# Antibody Fv swaps against a LysR family transcriptional regulator

The target was a LysR family transcriptional regulator from Pseudomonadota, possibly one domain of it: MDSLKGMAIFATVVDKGSMAAAAQSLGMTPSAVSQQIRKLESRAQVTLLHRTTRRLTLTEAGEAFYRSCAQMLAIAEEAERRLGEWRDAPVGELRLAAPVGFSGTLITQALKPLLENHRQLRLQLFFQDERIDLVAERIDLAIRVGNLSDSSLVARHLGDWS

Starting Fv, with heavy chain (HC) and light chain (LC) each numbered sequentially: VH: QVQLPESGPRLVKPSETLSLTCSVSGESIDSANYAWTWIRQHPGKGLEWIGNIRALGKTSYSPSLKTRLTISIDTSKNQFYLRLNSATAADTAVYYCARRNAFRAENPDDGPGLDVWGQGTTVTVSS VL: DIVMTQSPLSLPVTPGEPASISCRSSQSLLDDDGNTYLDWYLQKPGQSPQLLIYLVSNRASGVPDRFSGSGSGTYFTLKISRVEAEDVGVYYCMQNDLFLSTFGQGTKVEIK

Folding the sequences together gives this model.
Amino acid sequence: MDSLKGMAIFATVVDKGSMAAAAQSLGMTPSAVSQQIRKLESRAQVTLLHRTTRRLTLTEAGEAFYRSCAQMLAIAEEAERRLGEWRDAPVGELRLAAPVGFSGTLITQALKPLLENHRQLRLQLFFQDERIDLVAERIDLAIRVGNLSDSSLVARHLGDWS
Amino acid sequence: QVQLPESGPRLVKPSETLSLTCSVSGESIDSANYAWTWIRQHPGKGLEWIGNIRALGKTSYSPSLKTRLTISIDTSKNQFYLRLNSATAADTAVYYCARRNAFRAENPDDGPGLDVWGQGTTVTVSS
Amino acid sequence: DIVMTQSPLSLPVTPGEPASISCRSSQSLLDDDGNTYLDWYLQKPGQSPQLLIYLVSNRASGVPDRFSGSGSGTYFTLKISRVEAEDVGVYYCMQNDLFLSTFGQGTKVEIK
């Protein structure tokens, strides 16, 4: 949980273009923002930001890490938005997209505990091998195979395809 | 040496989409350290900031153009793009791309100025 | 939106004499980080704009020391101590912000 906080702070510094602007957005002091980033760097034993230059610049590791941090933030923001929809519409529908090869009992068995705990929850499954427009189809979660391009969406690696 | 040549059609018909390309050489556009900027200059008038694109496709747009404007990036081609829908004669201008540091100054010796500019490309919107 | 207003809009000059251009912003440009993000650009005839001054008073690389910038808050000045023939063109101030930058109208400097 401490590393997730540091990741969110780091992504905000990059998005806002300064530690001061990030601090204002997060309700923190600039020194607290800097401390959180240093803590993250120390724990990972990697430098993410050059502070010896005349301005902040990302290291190569910082560039790569920012992409992961931004994806994590996008998932968290989407999850909070979806939770708000449940509160406003207490009877919900979960819309899941997956490749056609997942259409057997695998998905049903994985989702069984969720359905047992929430009897008013409805599950709608879309099995499709082509890319589906997640926003247009109102998809809550997608399982995809292949390399992911840069996007505002957050992804988690589940396994390798063989 | 970083260079930013602009390209695209010089004539666009009214109601069509104005589309321009900025080809970046001498440096990768796949970096969160820079913002890639579009600016235009109407005939006999001054400079107008249009917008920029940054890492992960994050964009910022001038409020006056936001509803018609898309800026996009293709890191594999090292290019970024301007699309302005529903063109009118008021969109006739010289269009520039420019580079800005994405971070604010930590030291007064360096600032986030538009330090590299393209040559400019003239686009005329007429029948 | 921050409005940037330059004065004068046209400035005829005699080579060897000083010139001064002012720029006003509709809001203070002093940032919470203590910096003031005000740039000056020069567009020579037939050329692209080039960065001249950043952070109010810092000369960009290769800019002669006859150019100086000053000011604070909402009022800024660019001075040329001795104008040369190569200094003709249009000068722009710009409020520099990553999310929305704004240019002044420009000041055309030309030889009398």

All structures, and whether each swap helped or hurt binding, came from computation and were not checked by experiment.

Mutant 1. HC D109E left predicted affinity about level with the starting design, which stayed the parent. In CDR-H3, D109 had packed against the target's loop residue R54 and formed a salt bridge with it. Glutamate kept the charge on a longer side chain but held no steady contact, suggesting that this salt bridge contributed little.

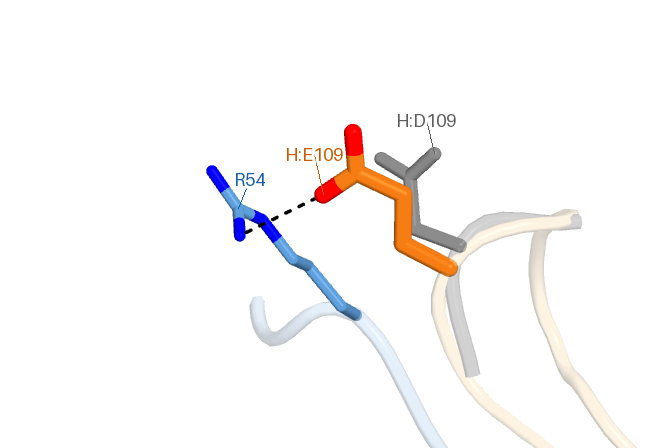
HC D109E beside target R54, with the old side chain gray, the new one orange and target residues blue. Dashes in these pictures mark polar contacts in a single prediction; the description keeps to bonds found in a majority of the models.

Mutant 2. HC S31N/E106V was inferior by the score and was dropped. In the parent, S31 in CDR-H1 had hydrogen-bonded to target E63, while E106 in CDR-H3 had rested against target L56. The mutant could not be placed reliably on the target, so its contacts offered no explanation, and neither swap could be blamed individually.

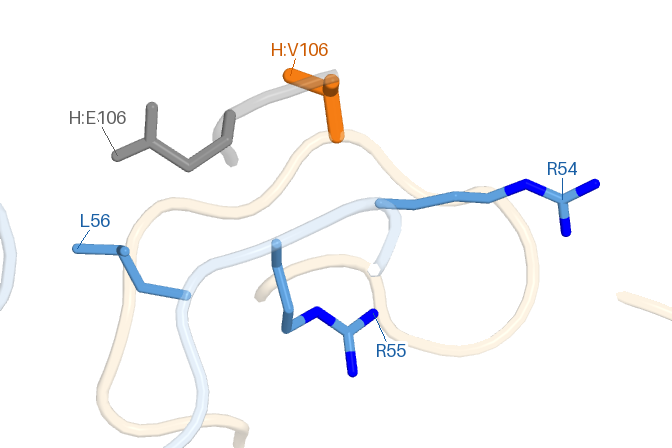
HC E106V laid onto the parent's pose, with target R54, R55 and L56.

Mutant 3. HC G111D gave a predicted gain and became the parent. This CDR-H3 position only grazed target R55, both before and after, so direct contacts did not account for the result. Extra negative charge near target R54 and R55 may have helped, as may replacing a flexible glycine with a residue that restricts the loop.

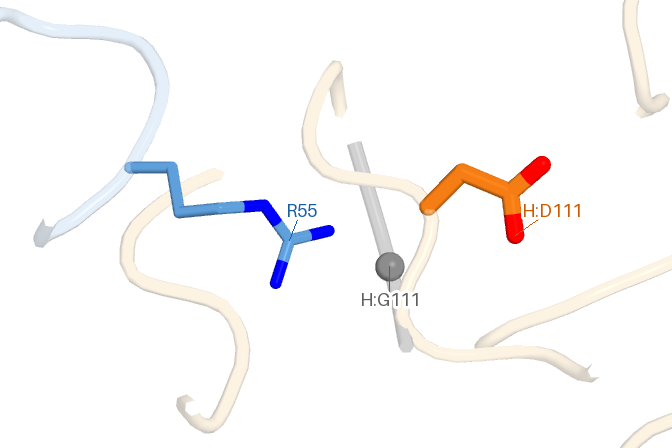
HC G111D near target R55.

Mutant 4. With HC S31T/F103I, predicted affinity rose, and both swaps were carried forward. T31 preserved the hydroxyl and the hydrogen bond to target E63. In CDR-H3, F103 had covered target V14, G17, L56 and L58, whereas the smaller, branched isoleucine touched only V14 and L56.

Other contacts shifted as well. HC R54 gained a hydrogen bond to the backbone of target V14, HC A105 settled against target R55, and HC E106 reached target M19. HC D110 lost its packing and backbone hydrogen bond with target R55. The gain may have reflected this resettling, but it could not be assigned to either swap alone.

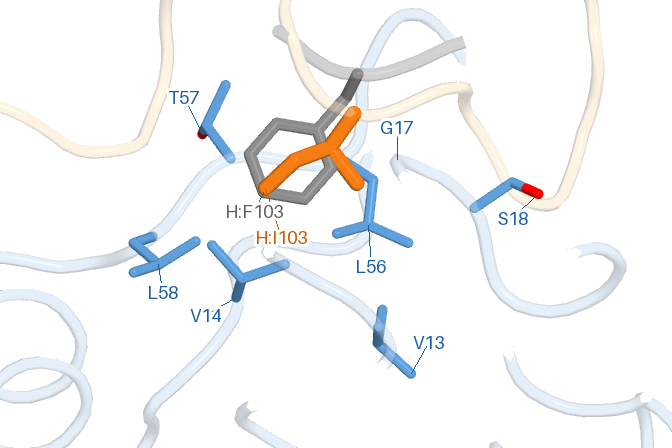
HC F103I among target V13, V14, G17, S18, L56, T57 and L58.

Mutant 5. HC I103F/D110E made no appreciable difference to predicted affinity, and the parent was retained. The restored phenylalanine again reached target G17 and L58 as well as V14 and L56. E110 packed against both target R54 and R55, where aspartate had touched only R54. Meanwhile, HC A105 lost target R55, and HC E106 lost target M19 and a hydrogen bond to target S34. These changes may have canceled out, and the result left open whether isoleucine was itself preferable at HC 103.

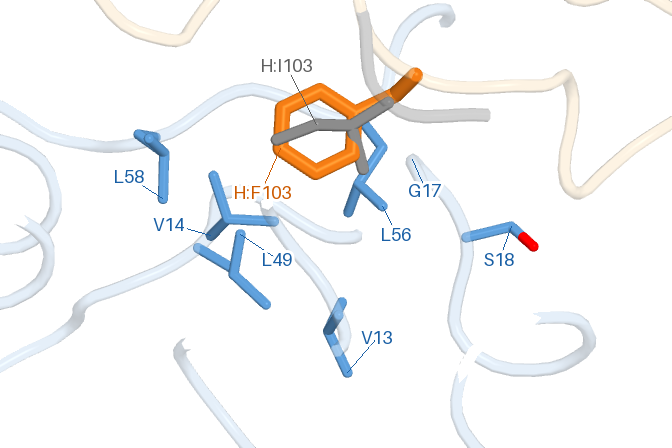
HC I103F with target V13, V14, G17, S18, L49, L56 and L58.

Mutant 6. HC N101T was about even with the parent by the score and was not adopted. N101, in CDR-H3, had both packed against target R55 and hydrogen-bonded to it. Threonine kept only the packing, and the bond from HC R54 to the backbone of target V14 also disappeared. Neither hydrogen bond appeared essential.

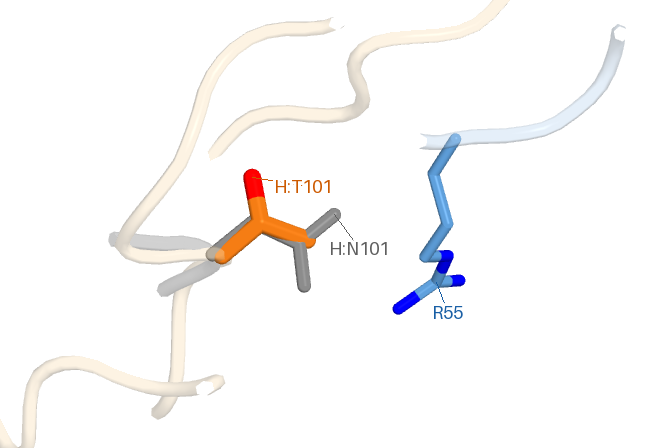
HC N101T against target R55.

Mutant 7. HC N33S/N101T was superior by the score and became the parent. In CDR-H1, serine kept asparagine's hydrogen bonds to target E63 and the backbone of target L58. It still lay against target T57 but no longer packed on L58. The changes seen with T101 in mutant 6 recurred. Since N101T alone had been neutral in the same parent, the gain pointed to N33S, by itself or in combination with T101. The shorter side chain may have made the same bonds with less crowding against the target's strand.

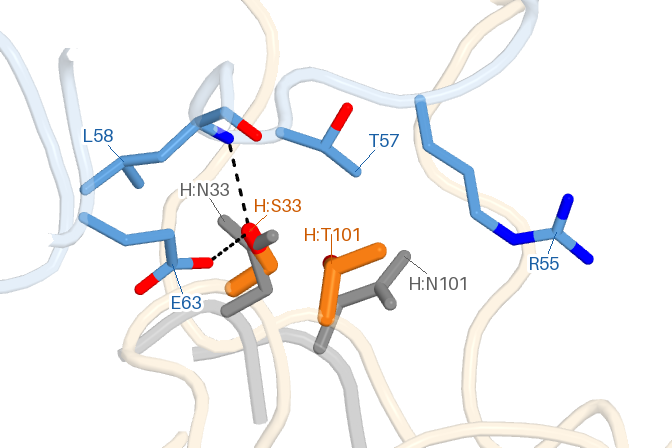
HC N33S/N101T with target R55, T57, L58 and E63.

Mutant 8. Predicted affinity fell sharply with HC A32K/I103Y, and the pair was discarded. In the parent, A32 in CDR-H1 had sat against target L58 and Y66, its backbone hydrogen-bonded to target E63. I103 had contacted target V14, G17 and L56. No dependable pose emerged for the mutant. A long, charged lysine may have been hard to fit in alanine's place, and tyrosine added a polar hydroxyl at a largely nonpolar patch that had accepted phenylalanine. Either swap, or both, could have been responsible.

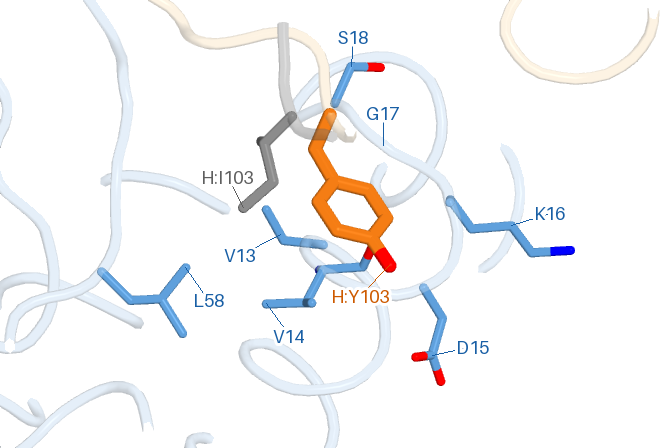
HC I103Y laid onto the parent's pose, with target V13, V14, D15, K16, G17, S18 and L58.

Mutant 9. LC D32E brought neither a predicted gain nor a loss, so the parent stood. In CDR-L1, aspartate had only brushed target Q24, and the longer glutamate brushed target A20 as well. The position seemed too peripheral for the added reach to matter.

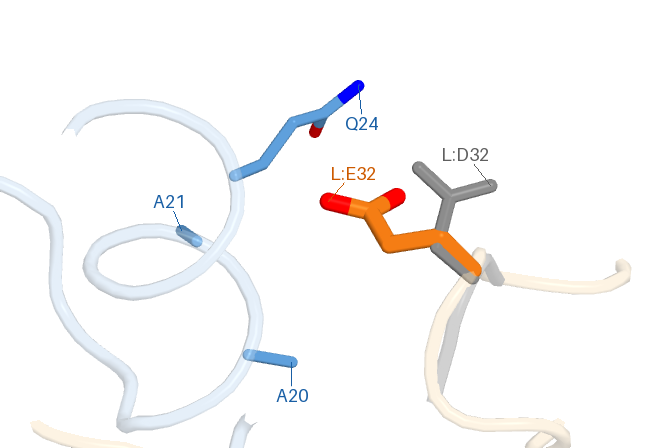
LC D32E near target A20, A21 and Q24, with the old binder laid onto the new pose.

Mutant 10. LC F99R led to a predicted loss and was set aside. The CDR-L3 phenylalanine had packed against target K16, a residue whose long hydrocarbon stem can suit an aromatic ring. Arginine formed a hydrogen bond to the backbone of target D15 but brought positive charge close to K16. Repulsion and lost packing probably outweighed the new bond.

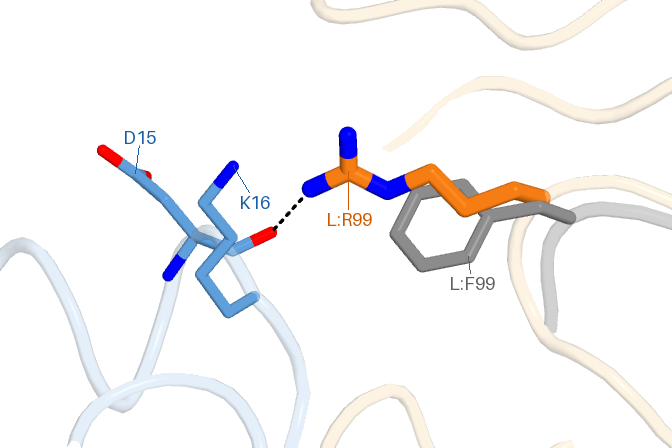
LC F99R beside target D15 and K16.

Mutant 11. HC I103P/D109Q was far inferior by the score, and the parent was kept. I103 had packed against target V14, G17 and L56, while D109 by then made only glancing contact with target R54. The mutant's pose was too uncertain to read. Proline was the likelier culprit, since it could have reduced the packing and distorted the backbone next to HC R104, whose main chain bonded to target G17. The swaps were not tested separately, however.

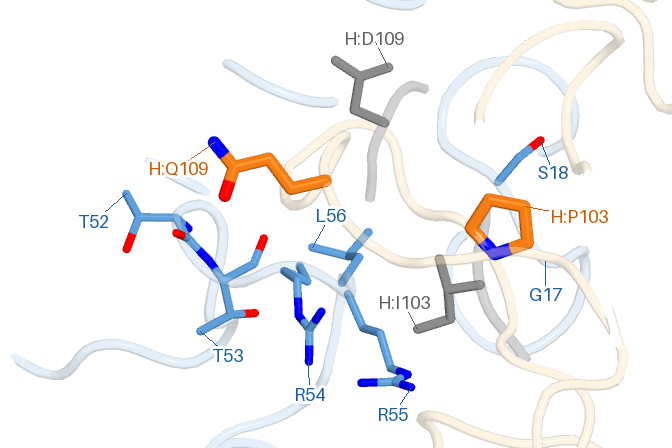
HC I103P/D109Q laid onto the parent's pose, with target G17, S18, T52, T53, R54, R55 and L56.

Mutant 12. After HC D30N, predicted affinity held roughly steady, and the swap was not kept. D30, in CDR-H1, had made a salt bridge and a backbone hydrogen bond with the target's helical residue R67. The neutral asparagine still hydrogen-bonded to R67, so a polar partner seemed sufficient there.

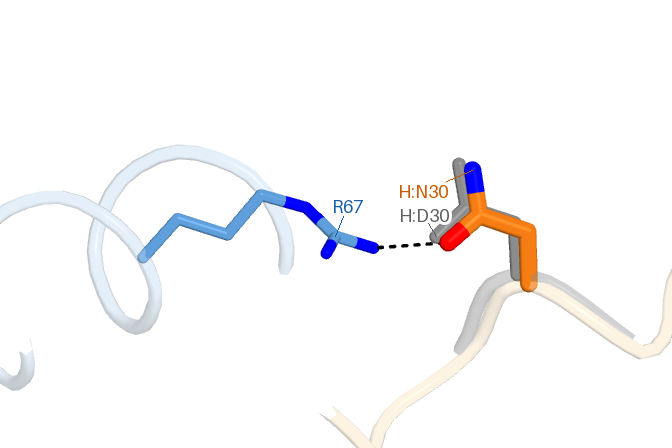
HC D30N beside target R67.

Mutant 13. HC D109N was essentially tied with the parent by the score and did not replace it. Aspartate's marginal contact with target R54 gave way to no persistent contact at all. Together with mutant 1, this suggested that neither the charge nor the exact length of this side chain mattered much.

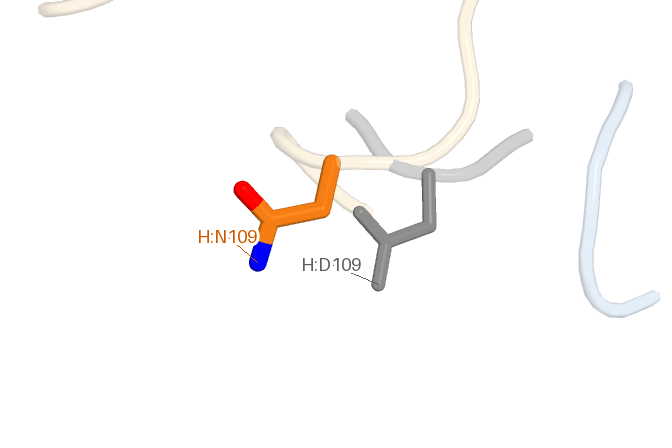
HC D109N, with no target residue close enough to be drawn.

Mutant 14. HC N107S raised predicted affinity and was carried forward. In the parent, this CDR-H3 asparagine had no stable contact with the target. Serine packed against the target's loop residue T53 and hydrogen-bonded to its backbone. The neighboring HC E106 gave up its bond to target S34, but gained packing against target S18 and hydrogen bonds to the backbone of target M19 and A20. The smaller residue may have let the loop seat more closely on both stretches of the target.

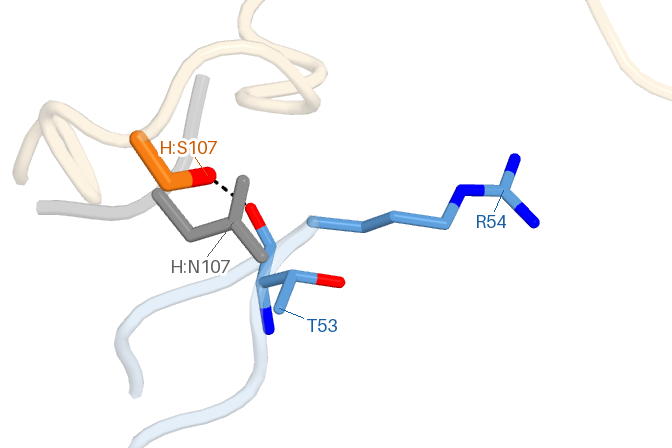
HC N107S with target T53 and R54.

Mutant 14 was the best design overall. It carried HC S31T/N33S/N101T/F103I/N107S/G111D with an unchanged LC, had a confidently modeled interface, and showed a large predicted gain over the start.

Final Fv: VH: QVQLPESGPRLVKPSETLSLTCSVSGESIDTASYAWTWIRQHPGKGLEWIGNIRALGKTSYSPSLKTRLTISIDTSKNQFYLRLNSATAADTAVYYCARRTAIRAESPDDDPGLDVWGQGTTVTVSS VL: DIVMTQSPLSLPVTPGEPASISCRSSQSLLDDDGNTYLDWYLQKPGQSPQLLIYLVSNRASGVPDRFSGSGSGTYFTLKISRVEAEDVGVYYCMQNDLFLSTFGQGTKVEIK

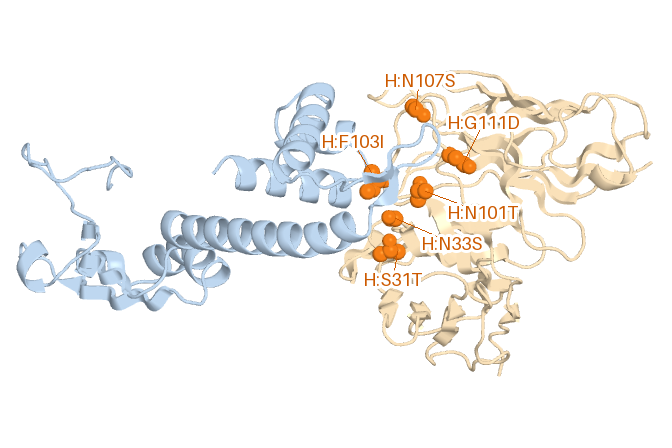
The whole final complex, with the target pale blue, the binder pale orange and side chains that differ from the start as orange spheres.

Against this target, the predictions favored an interface carried mainly by CDR-H1 and CDR-H3. In CDR-H1, they favored small side chains: hydroxyl-bearing T31 and S33 bonding to target E63, S33 also bonding to the backbone of target L58, and A32 against target L58 and Y66. In CDR-H3, HC 103 suited a hydrophobic residue, isoleucine or phenylalanine, over target V14, G17 and L56. Beyond it, the target's backbone supplied hydrogen-bond partners: G17 for the main chain of HC R104, M19 and A20 for HC E106, and T53 for a small serine at HC 107.

The predictions also favored acidic residues near target R54 and R55. In the final model, HC D111 formed salt bridges with both, and HC D115 with R55. Charge appeared dispensable at HC 30 and 109, and side-chain length mattered little at LC 32. Facing target K16, LC 99 did better with phenylalanine than with positively charged arginine. The other changes to avoid were HC S31N/E106V and especially HC A32K/I103Y and HC I103P/D109Q, each disfavored as a pair with the individual contributions unresolved.